The starting design was a nanobody set against dynein light chain roadblock-type 1 from the obscura group of fruit flies, possibly one domain of the protein.

Target: MLLDAPERPPRSLRYVEDAFDQISKRRNIRDIVILNDLGHPVKSTMGHDDSVQFAGLFQAIRGRLERGMKIIDPTDELLMLRVRTKTNEVLLTPDSKITVIVVQNAQDDFQK

Starting nanobody: EVQLVESGGGLVQAGGSLRLSCVASGITDGFNNGAWYRQPPGNERDWVATIIGSFTSYADSVKGRFTVSRDNAKNTLYLQMNSLEPEDTATYYCWDKARRIWGQGTLVTVSS

Co-folded model of the target and the binder:
Amino acid sequence: MLLDAPERPPRSLRYVEDAFDQISKRRNIRDIVILNDLGHPVKSTMGHDDSVQFAGLFQAIRGRLERGMKIIDPTDELLMLRVRTKTNEVLLTPDSKITVIVVQNAQDDFQK
Amino acid sequence: EVQLVESGGGLVQAGGSLRLSCVASGITDGFNNGAWYRQPPGNERDWVATIIGSFTSYADSVKGRFTVSRDNAKNTLYLQMNSLEPEDTATYYCWDKARRIWGQGTLVTVSS
């Protein structure tokens, strides 16, 4: 799990690092962008401009989905957003303290 | 054709150090995203370390002892292994995340 006991500065920093480590061990990962609760990149494997662009786009998509879901069923909660394109797959996972965006290969089988 | 060739393995006493190299032939744009895995005798290939852009990540069992780095001018990924233990005995493989290719491996044997 990415969450720990109530947030403190050393634990918040370790929380982001633990998330990065868990994702980094996967072979099919192309990029990782971790956002804070304001939607700003705090750790990213992308260049700065790309990080800001991905953050803005996926935060906007997330916001629209969450608003729509509350209209449909206010007791429901967005756990994960998966966007699959011809060449890439982007996973957005909201967490109470961070948002994790992962860019990975479009196929689950990455052995070739 | 791109190939990865590991080197630097061998027999070393516990407490010793080795530096593994992984040279990518046939490229000029470097080793931006890479990883090291190891396969102990009779076991599955385990993750050791990852480098993506400027960020590094390590398995808990090697943190503080191993350091991954690269020299893009030489198209080479490195693994500096210090304070080696018998449990580090394995065939070490480099993985090019961008090109999704494995090297052929280099054997590390740590004797007590």

Residues are numbered sequentially along each chain, not by an antibody scheme. All structures and changes in binding came from computation, not experiment.

The nanobody lay across a target helix and the loop after it. Its Y37, W95 and W102 gathered around target R27, while its W47 and T50 met the helix at S24. In CDR2, I52 and F55 covered target T45, with F55 also reaching F20. Binder S57 and K63 engaged target D21, and binder N33 and K97 hydrogen-bonded to the target's backbone. This was the first working design, the one to be modified and used for comparison until another surpassed it.

## Design 1: G53R

Binder G53, in CDR2, had no consistent contact with the target. With arginine there, predicted affinity was much higher, and this became the working design. R53 formed a salt bridge with target D31 and a hydrogen bond to the T45 backbone. The long, positive side chain probably reached partners that glycine could not.

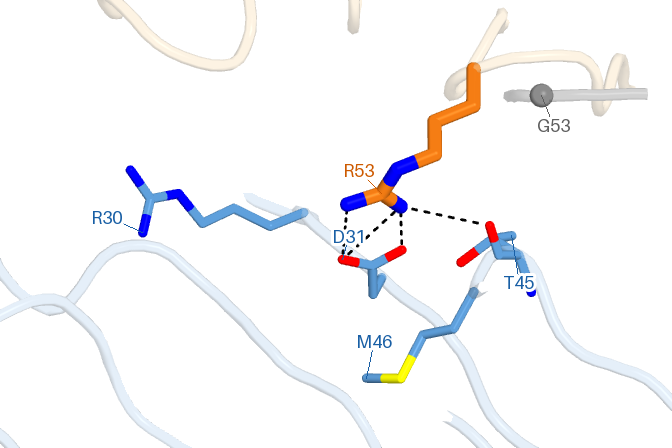
G53R near target R30, D31 and T45, with the old side chain gray, the new one orange and target residues blue. Only one of the repeated predictions is pictured each time, with dashes for its possible hydrogen bonds; only those that persist from model to model count as bonds in the text.

## Design 2: R53W and S57T

Binder R53 held target D31 and T45, and S57 hydrogen-bonded to target D21. Computed binding fell sharply with these swaps, and the nanobody could not be placed reliably. Tryptophan cannot form a salt bridge, a plausible cause, although T57 may have contributed.

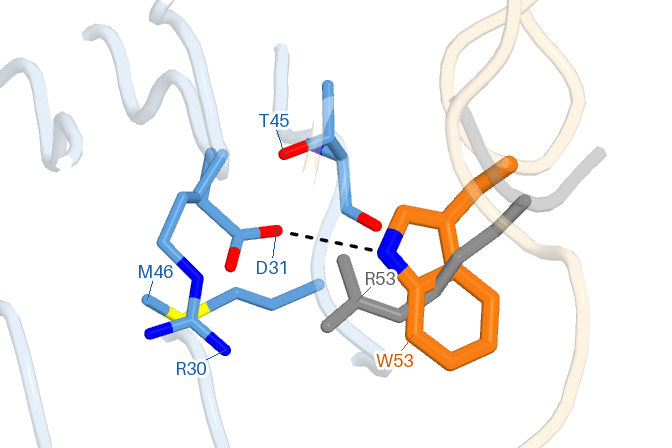
R53W beside target R30, D31 and T45.

## Design 3: I52Y and R100Q

Binder I52 rested against target T45, while R100, in CDR3, touched N105 and hydrogen-bonded to Q107. The pair made a poorer predicted binder. Y52 spread to target F20 and S24, and Q100 bonded to the R27 backbone, but binder R53 lost its links to D31 and T45. The bulky ring may have displaced its neighbour, though neither swap was tested alone.

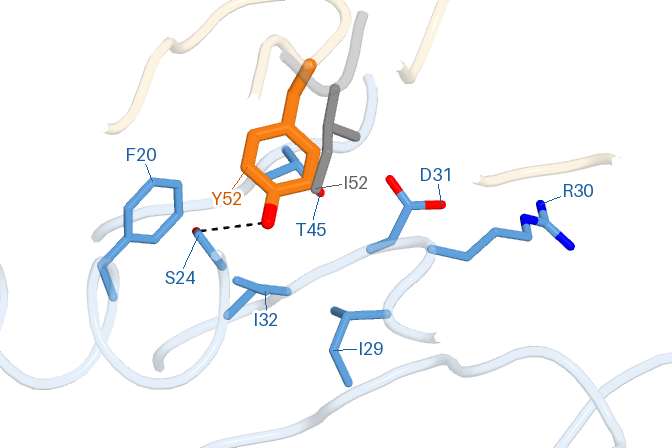
I52Y among target F20, S24, I29 and T45.

## Design 4: I52F

Phenylalanine alone replaced the isoleucine lying against target T45. The swap was predicted to be very harmful, leaving no dependable binding arrangement. Both residues are hydrophobic, so shape was the likelier problem: a flat ring may not fit where a compact, branched chain did.

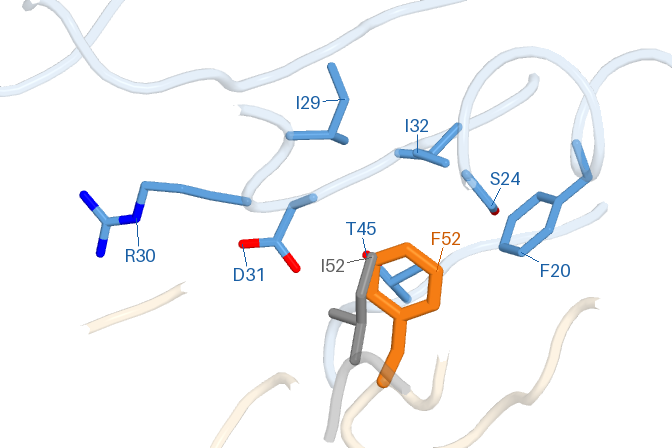
I52F with target S24, I29 and T45.

## Design 5: T50P

Binder T50 touched target S24 and hydrogen-bonded to its backbone. With proline, the modelled interface deteriorated badly and its geometry became uncertain. Proline has no hydrogen-bond donor and could also distort the nanobody's strand.

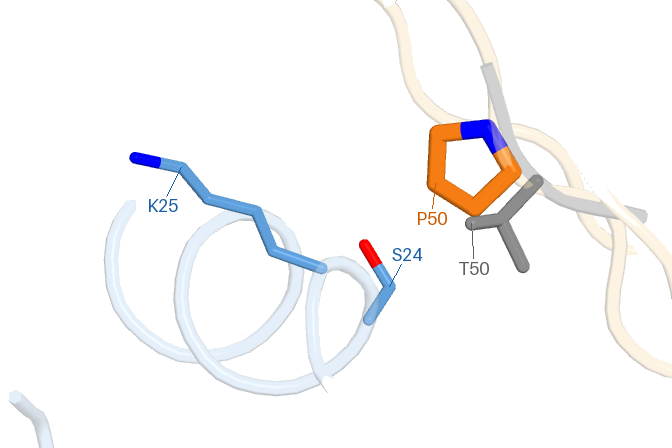
T50P opposite target S24 and K25.

## Design 6: F55Y

Binder F55 lay against target F20 and T45. Adding a hydroxyl lowered predicted affinity. Y55 kept F20 and bonded to the target's D21 backbone, but left T45, and the salt bridge from binder K63 to D21 disappeared. Accommodating the hydroxyl may have shifted the ring at the expense of existing contacts.

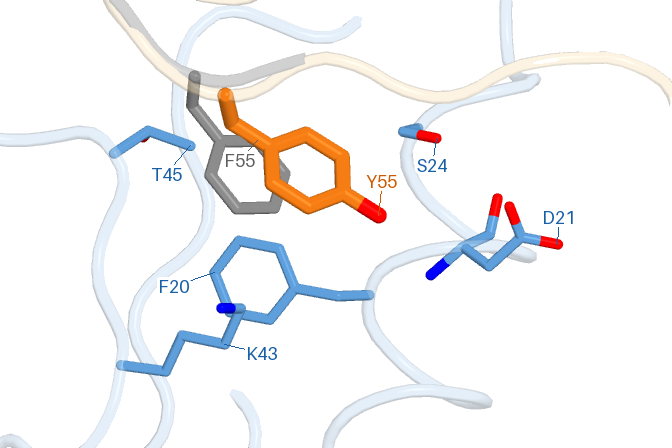
F55Y near target F20, D21, K43 and T45.

## Design 7: I52F and R53G

These swaps changed adjacent binder residues that both touched target T45, with R53 also pairing with D31. Computed binding dropped steeply, and no trustworthy placement emerged. I52F had done the same alone, so removing the arginine apparently did not make room for the ring.

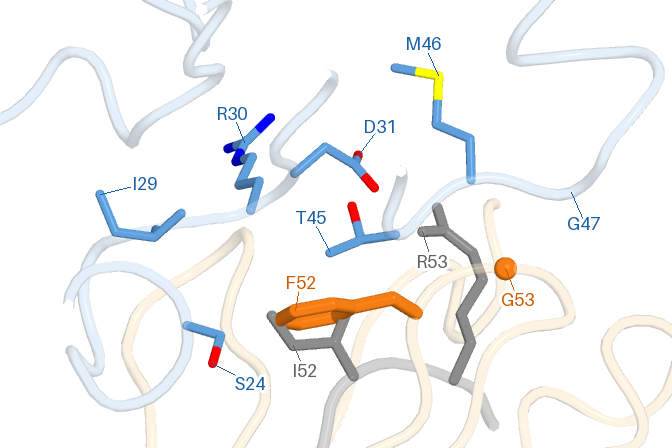
I52F and R53G around target I29, D31 and T45.

## Design 8: R53K

Lysine replaced the arginine that linked target D31 and the T45 backbone. The swap was predicted to be harmless, with no clear gain, and R53 stayed. K53 kept the salt bridge without the backbone bond, suggesting that positive charge supplied most of this position's value.

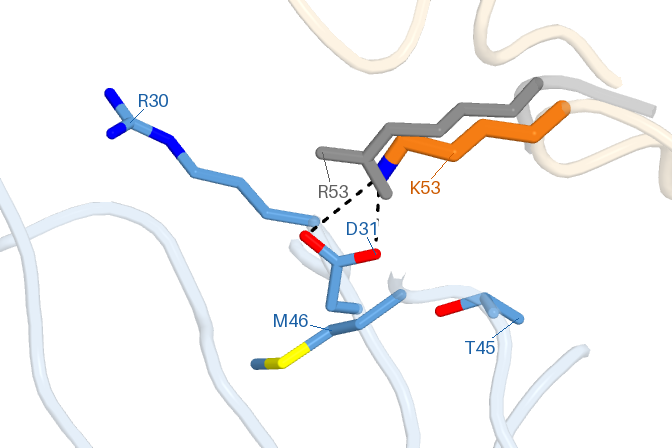
R53K alongside target D31 and T45.

## Design 9: F55R and R100K

Binder F55 covered target F20 and T45, and R100 met N105 and Q107. Predicted affinity was essentially unchanged, and neither swap was kept. R55 preserved those contacts and bonded to the target's S44 backbone, but brought positive charge near K43. Binder K100 formed a salt bridge with target D108. Gains and costs may have cancelled.

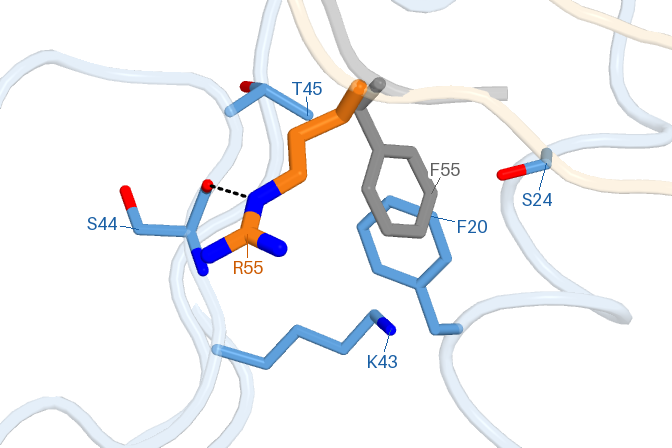
F55R near target F20, K43, S44 and T45.

## Design 10: I52Q

Here the isoleucine against target T45 gave way to polar glutamine. The result was a far poorer predicted binder with no well-defined position on the target. Together with the phenylalanine result, this suggested that the site needed both nonpolar character and a compact shape.

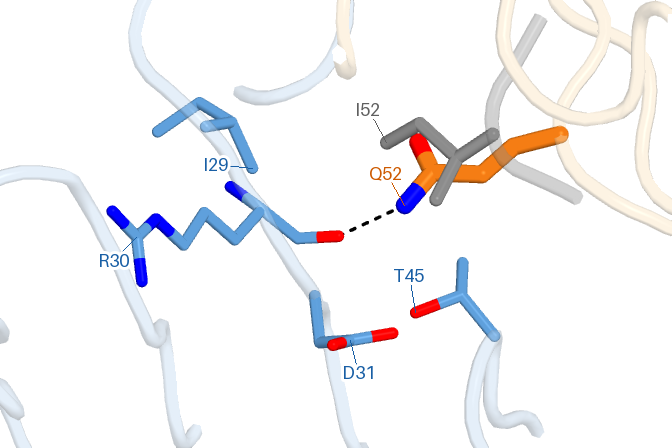
I52Q beside target I29, D31 and T45.

## Design 11: K97Y

Binder K97, in CDR3, hydrogen-bonded to the backbone of target S24 and R26, and through its own backbone to N105. With tyrosine the modelled interface improved, and the swap joined G53R in the working design. Y97 retained those bonds and laid its ring against target R27, N28 and I29. Binder I52 also reached I29, and W47 bonded to the S24 backbone. Tyrosine probably helped by filling space while still donating a hydrogen bond.

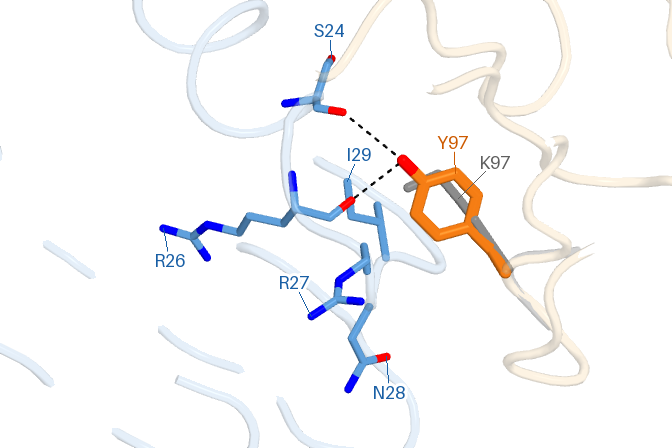
K97Y against target S24 and R26 to I29.

## Design 12: Y97N

Asparagine replaced the tyrosine nestled along target R27 to I29. Computed binding went down. N97 touched N28 and bonded to N105 and the I29 backbone, but lost the bonds to S24 and R26. It was probably too short to span the site.

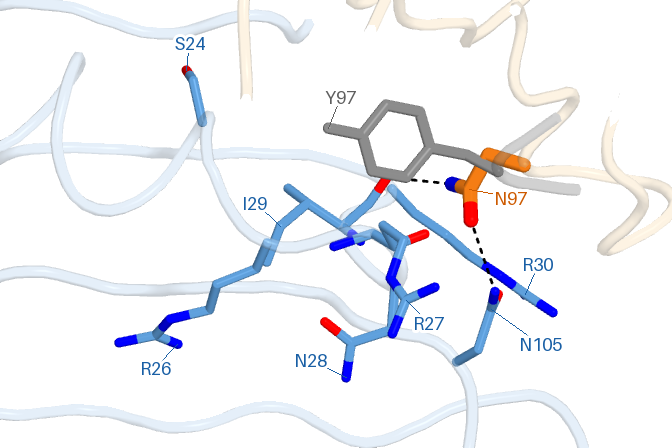
Y97N with target S24, R26, N28, I29 and N105.

## Design 13: A98Y

Binder A98 only grazed target N105. Tyrosine here was predicted to be harmful. Y98 made the same marginal contact, so the contacts did not explain the loss.

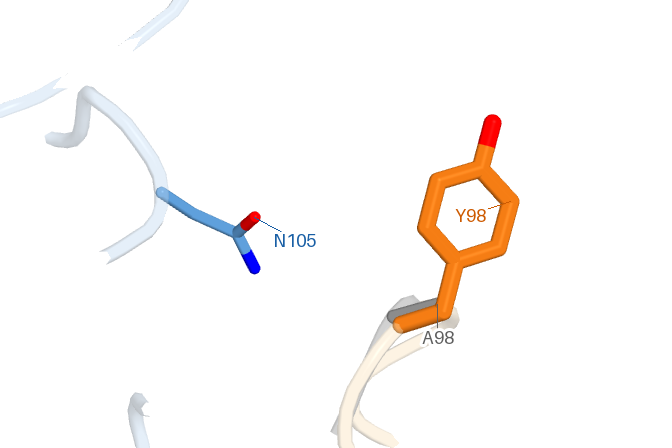
A98Y near target N105.

## Design 14: F55L and S57T

Binder F55 sat against target F20, S44 and T45, while S57 touched F20 and bonded to D21. Predicted affinity was much lower. Yet the new residues kept those contacts, with L55 adding K43 and T57 adding S24. Binder Y37 lost its packing against target R27, but that hardly explained so large a drop, and neither swap could be singled out.

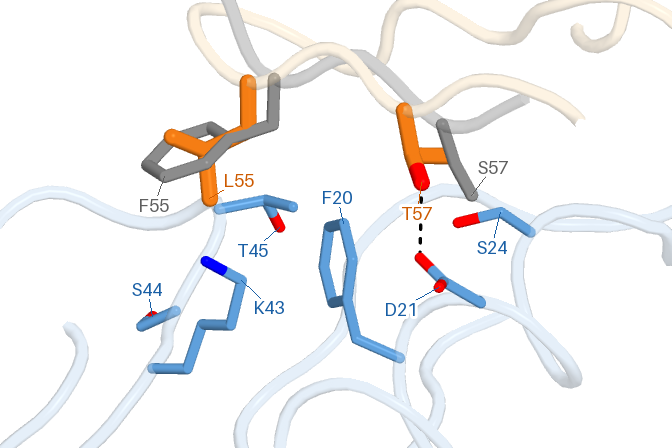
F55L and S57T near target F20, D21, S24 and T45.

## Design 15: N33D and F55Q

Binder N33, in CDR1, hydrogen-bonded to the target's R30 backbone, and F55 covered the patch around F20. The modelled interface deteriorated severely, with no credible docking. Aspartate lacks asparagine's donor group, and glutamine offers less nonpolar surface than phenylalanine, so either could have been responsible.

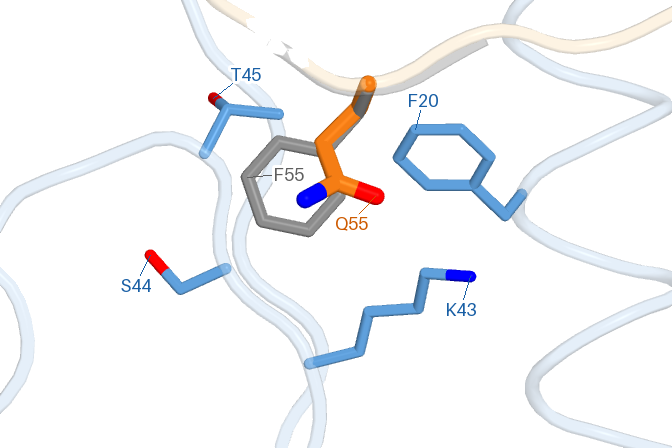
F55Q, overlaid on the earlier design's pose, with target F20, K43, S44 and T45.

## Design 16: R53Q and Y97D

Binder R53 paired with target D31, and Y97 lined the loop from R26 to I29. Together the swaps were predicted to be very harmful, and the complex could not be modelled with confidence. Losing the positive charge and the ring probably weakened both sites, though their shares were unknown.

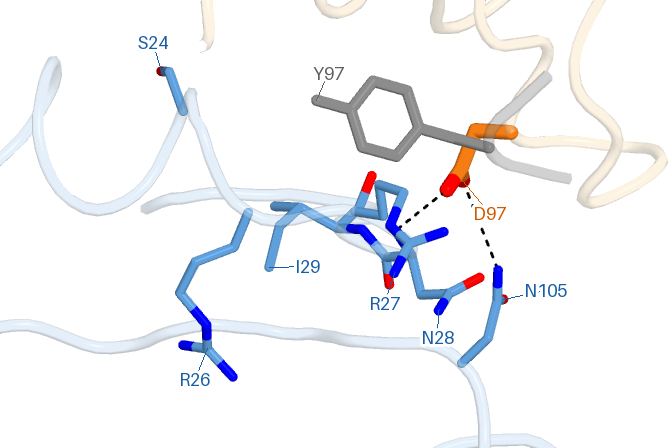
Y97D beside target S24, R26 to I29 and N105.

## Design 17: A98I

Isoleucine replaced the alanine that brushed target N105. Computed binding went far down, although I98 also made only slight contact there. The contacts offered no explanation. Since tyrosine had also hurt, larger side chains may have disturbed the shape of CDR3.

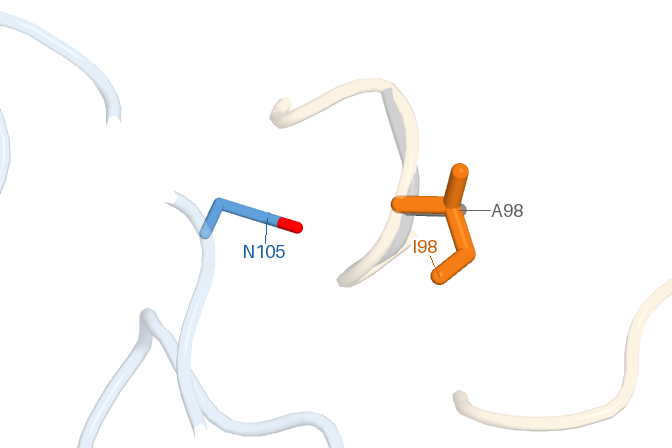
A98I next to target N105.

## Design 18: F55L and R100Q

Binder F55 rested on target F20, S44 and T45, while R100 by now only skimmed N28 and N105. This combination was a better predicted binder, and both swaps entered the working design. L55 kept the patch and added target K43. Q100 bonded to the target's R27 backbone and touched Q107, perhaps anchoring CDR3 more firmly. Each swap had appeared earlier in a losing pair, which cast suspicion on their former partners, S57T and I52Y, but neither could be credited alone.

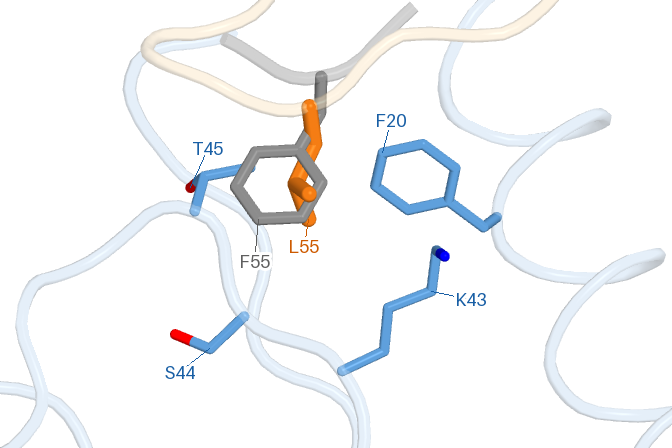
F55L against target F20, K43, S44 and T45.

## Design 19: R53G and L55F

Binder R53 engaged target D31 and T45, and L55 covered F20 and K43 to T45. Restoring both starting residues made predicted affinity far lower and left the placement unresolved. Losing the salt bridge was the likelier cause, given the effect of G53R alone, though L55F may have added to it.

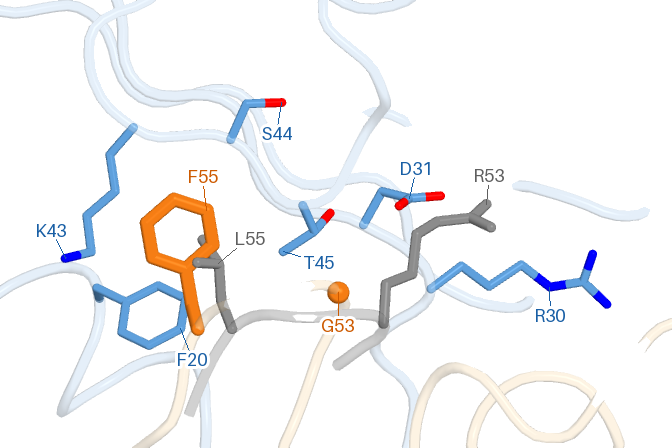
L55F and R53G with target F20, D31, K43 and T45.

## What the target wants

The best overall was design 18, carrying G53R, F55L, K97Y and R100Q. It was a far better predicted binder than the start, with a confidently modelled interface.

Final nanobody: EVQLVESGGGLVQAGGSLRLSCVASGITDGFNNGAWYRQPPGNERDWVATIIRSLTSYADSVKGRFTVSRDNAKNTLYLQMNSLEPEDTATYYCWDYARQIWGQGTLVTVSS

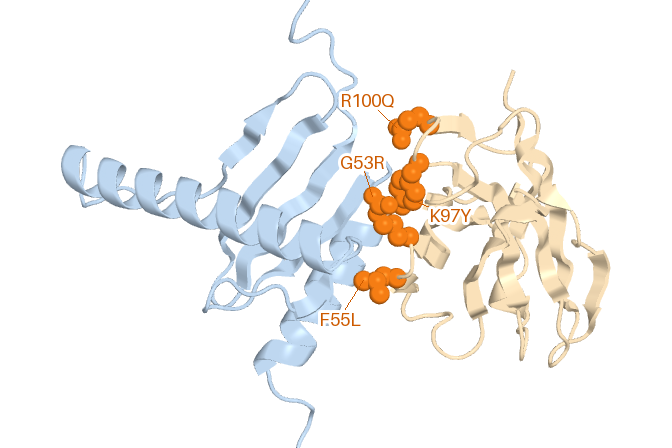
The final complex, with the target pale blue, the binder pale orange and side chains changed from the start as orange spheres.

The predictions favored a long, positive side chain at binder position 53, arginine or lysine, facing target D31. At 97 they favored tyrosine, which could lie along the target's R27 to I29 loop while bonding to its backbone. Position 52 suited compact, hydrophobic isoleucine against target I29 and T45. Leucine at 55, covering target F20 and T45, did well together with glutamine at 100, which reached the R27 backbone.

Around these, the best model kept binder Y37, W95 and W102 on target R27, W47 and T50 on S24, S57 and K63 on D21, and N33 on the R30 backbone. Most of these were never varied alone.

The predictions argued against rings or glutamine at binder position 52, proline at 50, tyrosine at 55, short polar residues at 97, bulk at 98 and loss of the charge at 53. Threonine at 57 and aspartate at 33 remained suspect, having appeared only in pairs that lowered computed binding.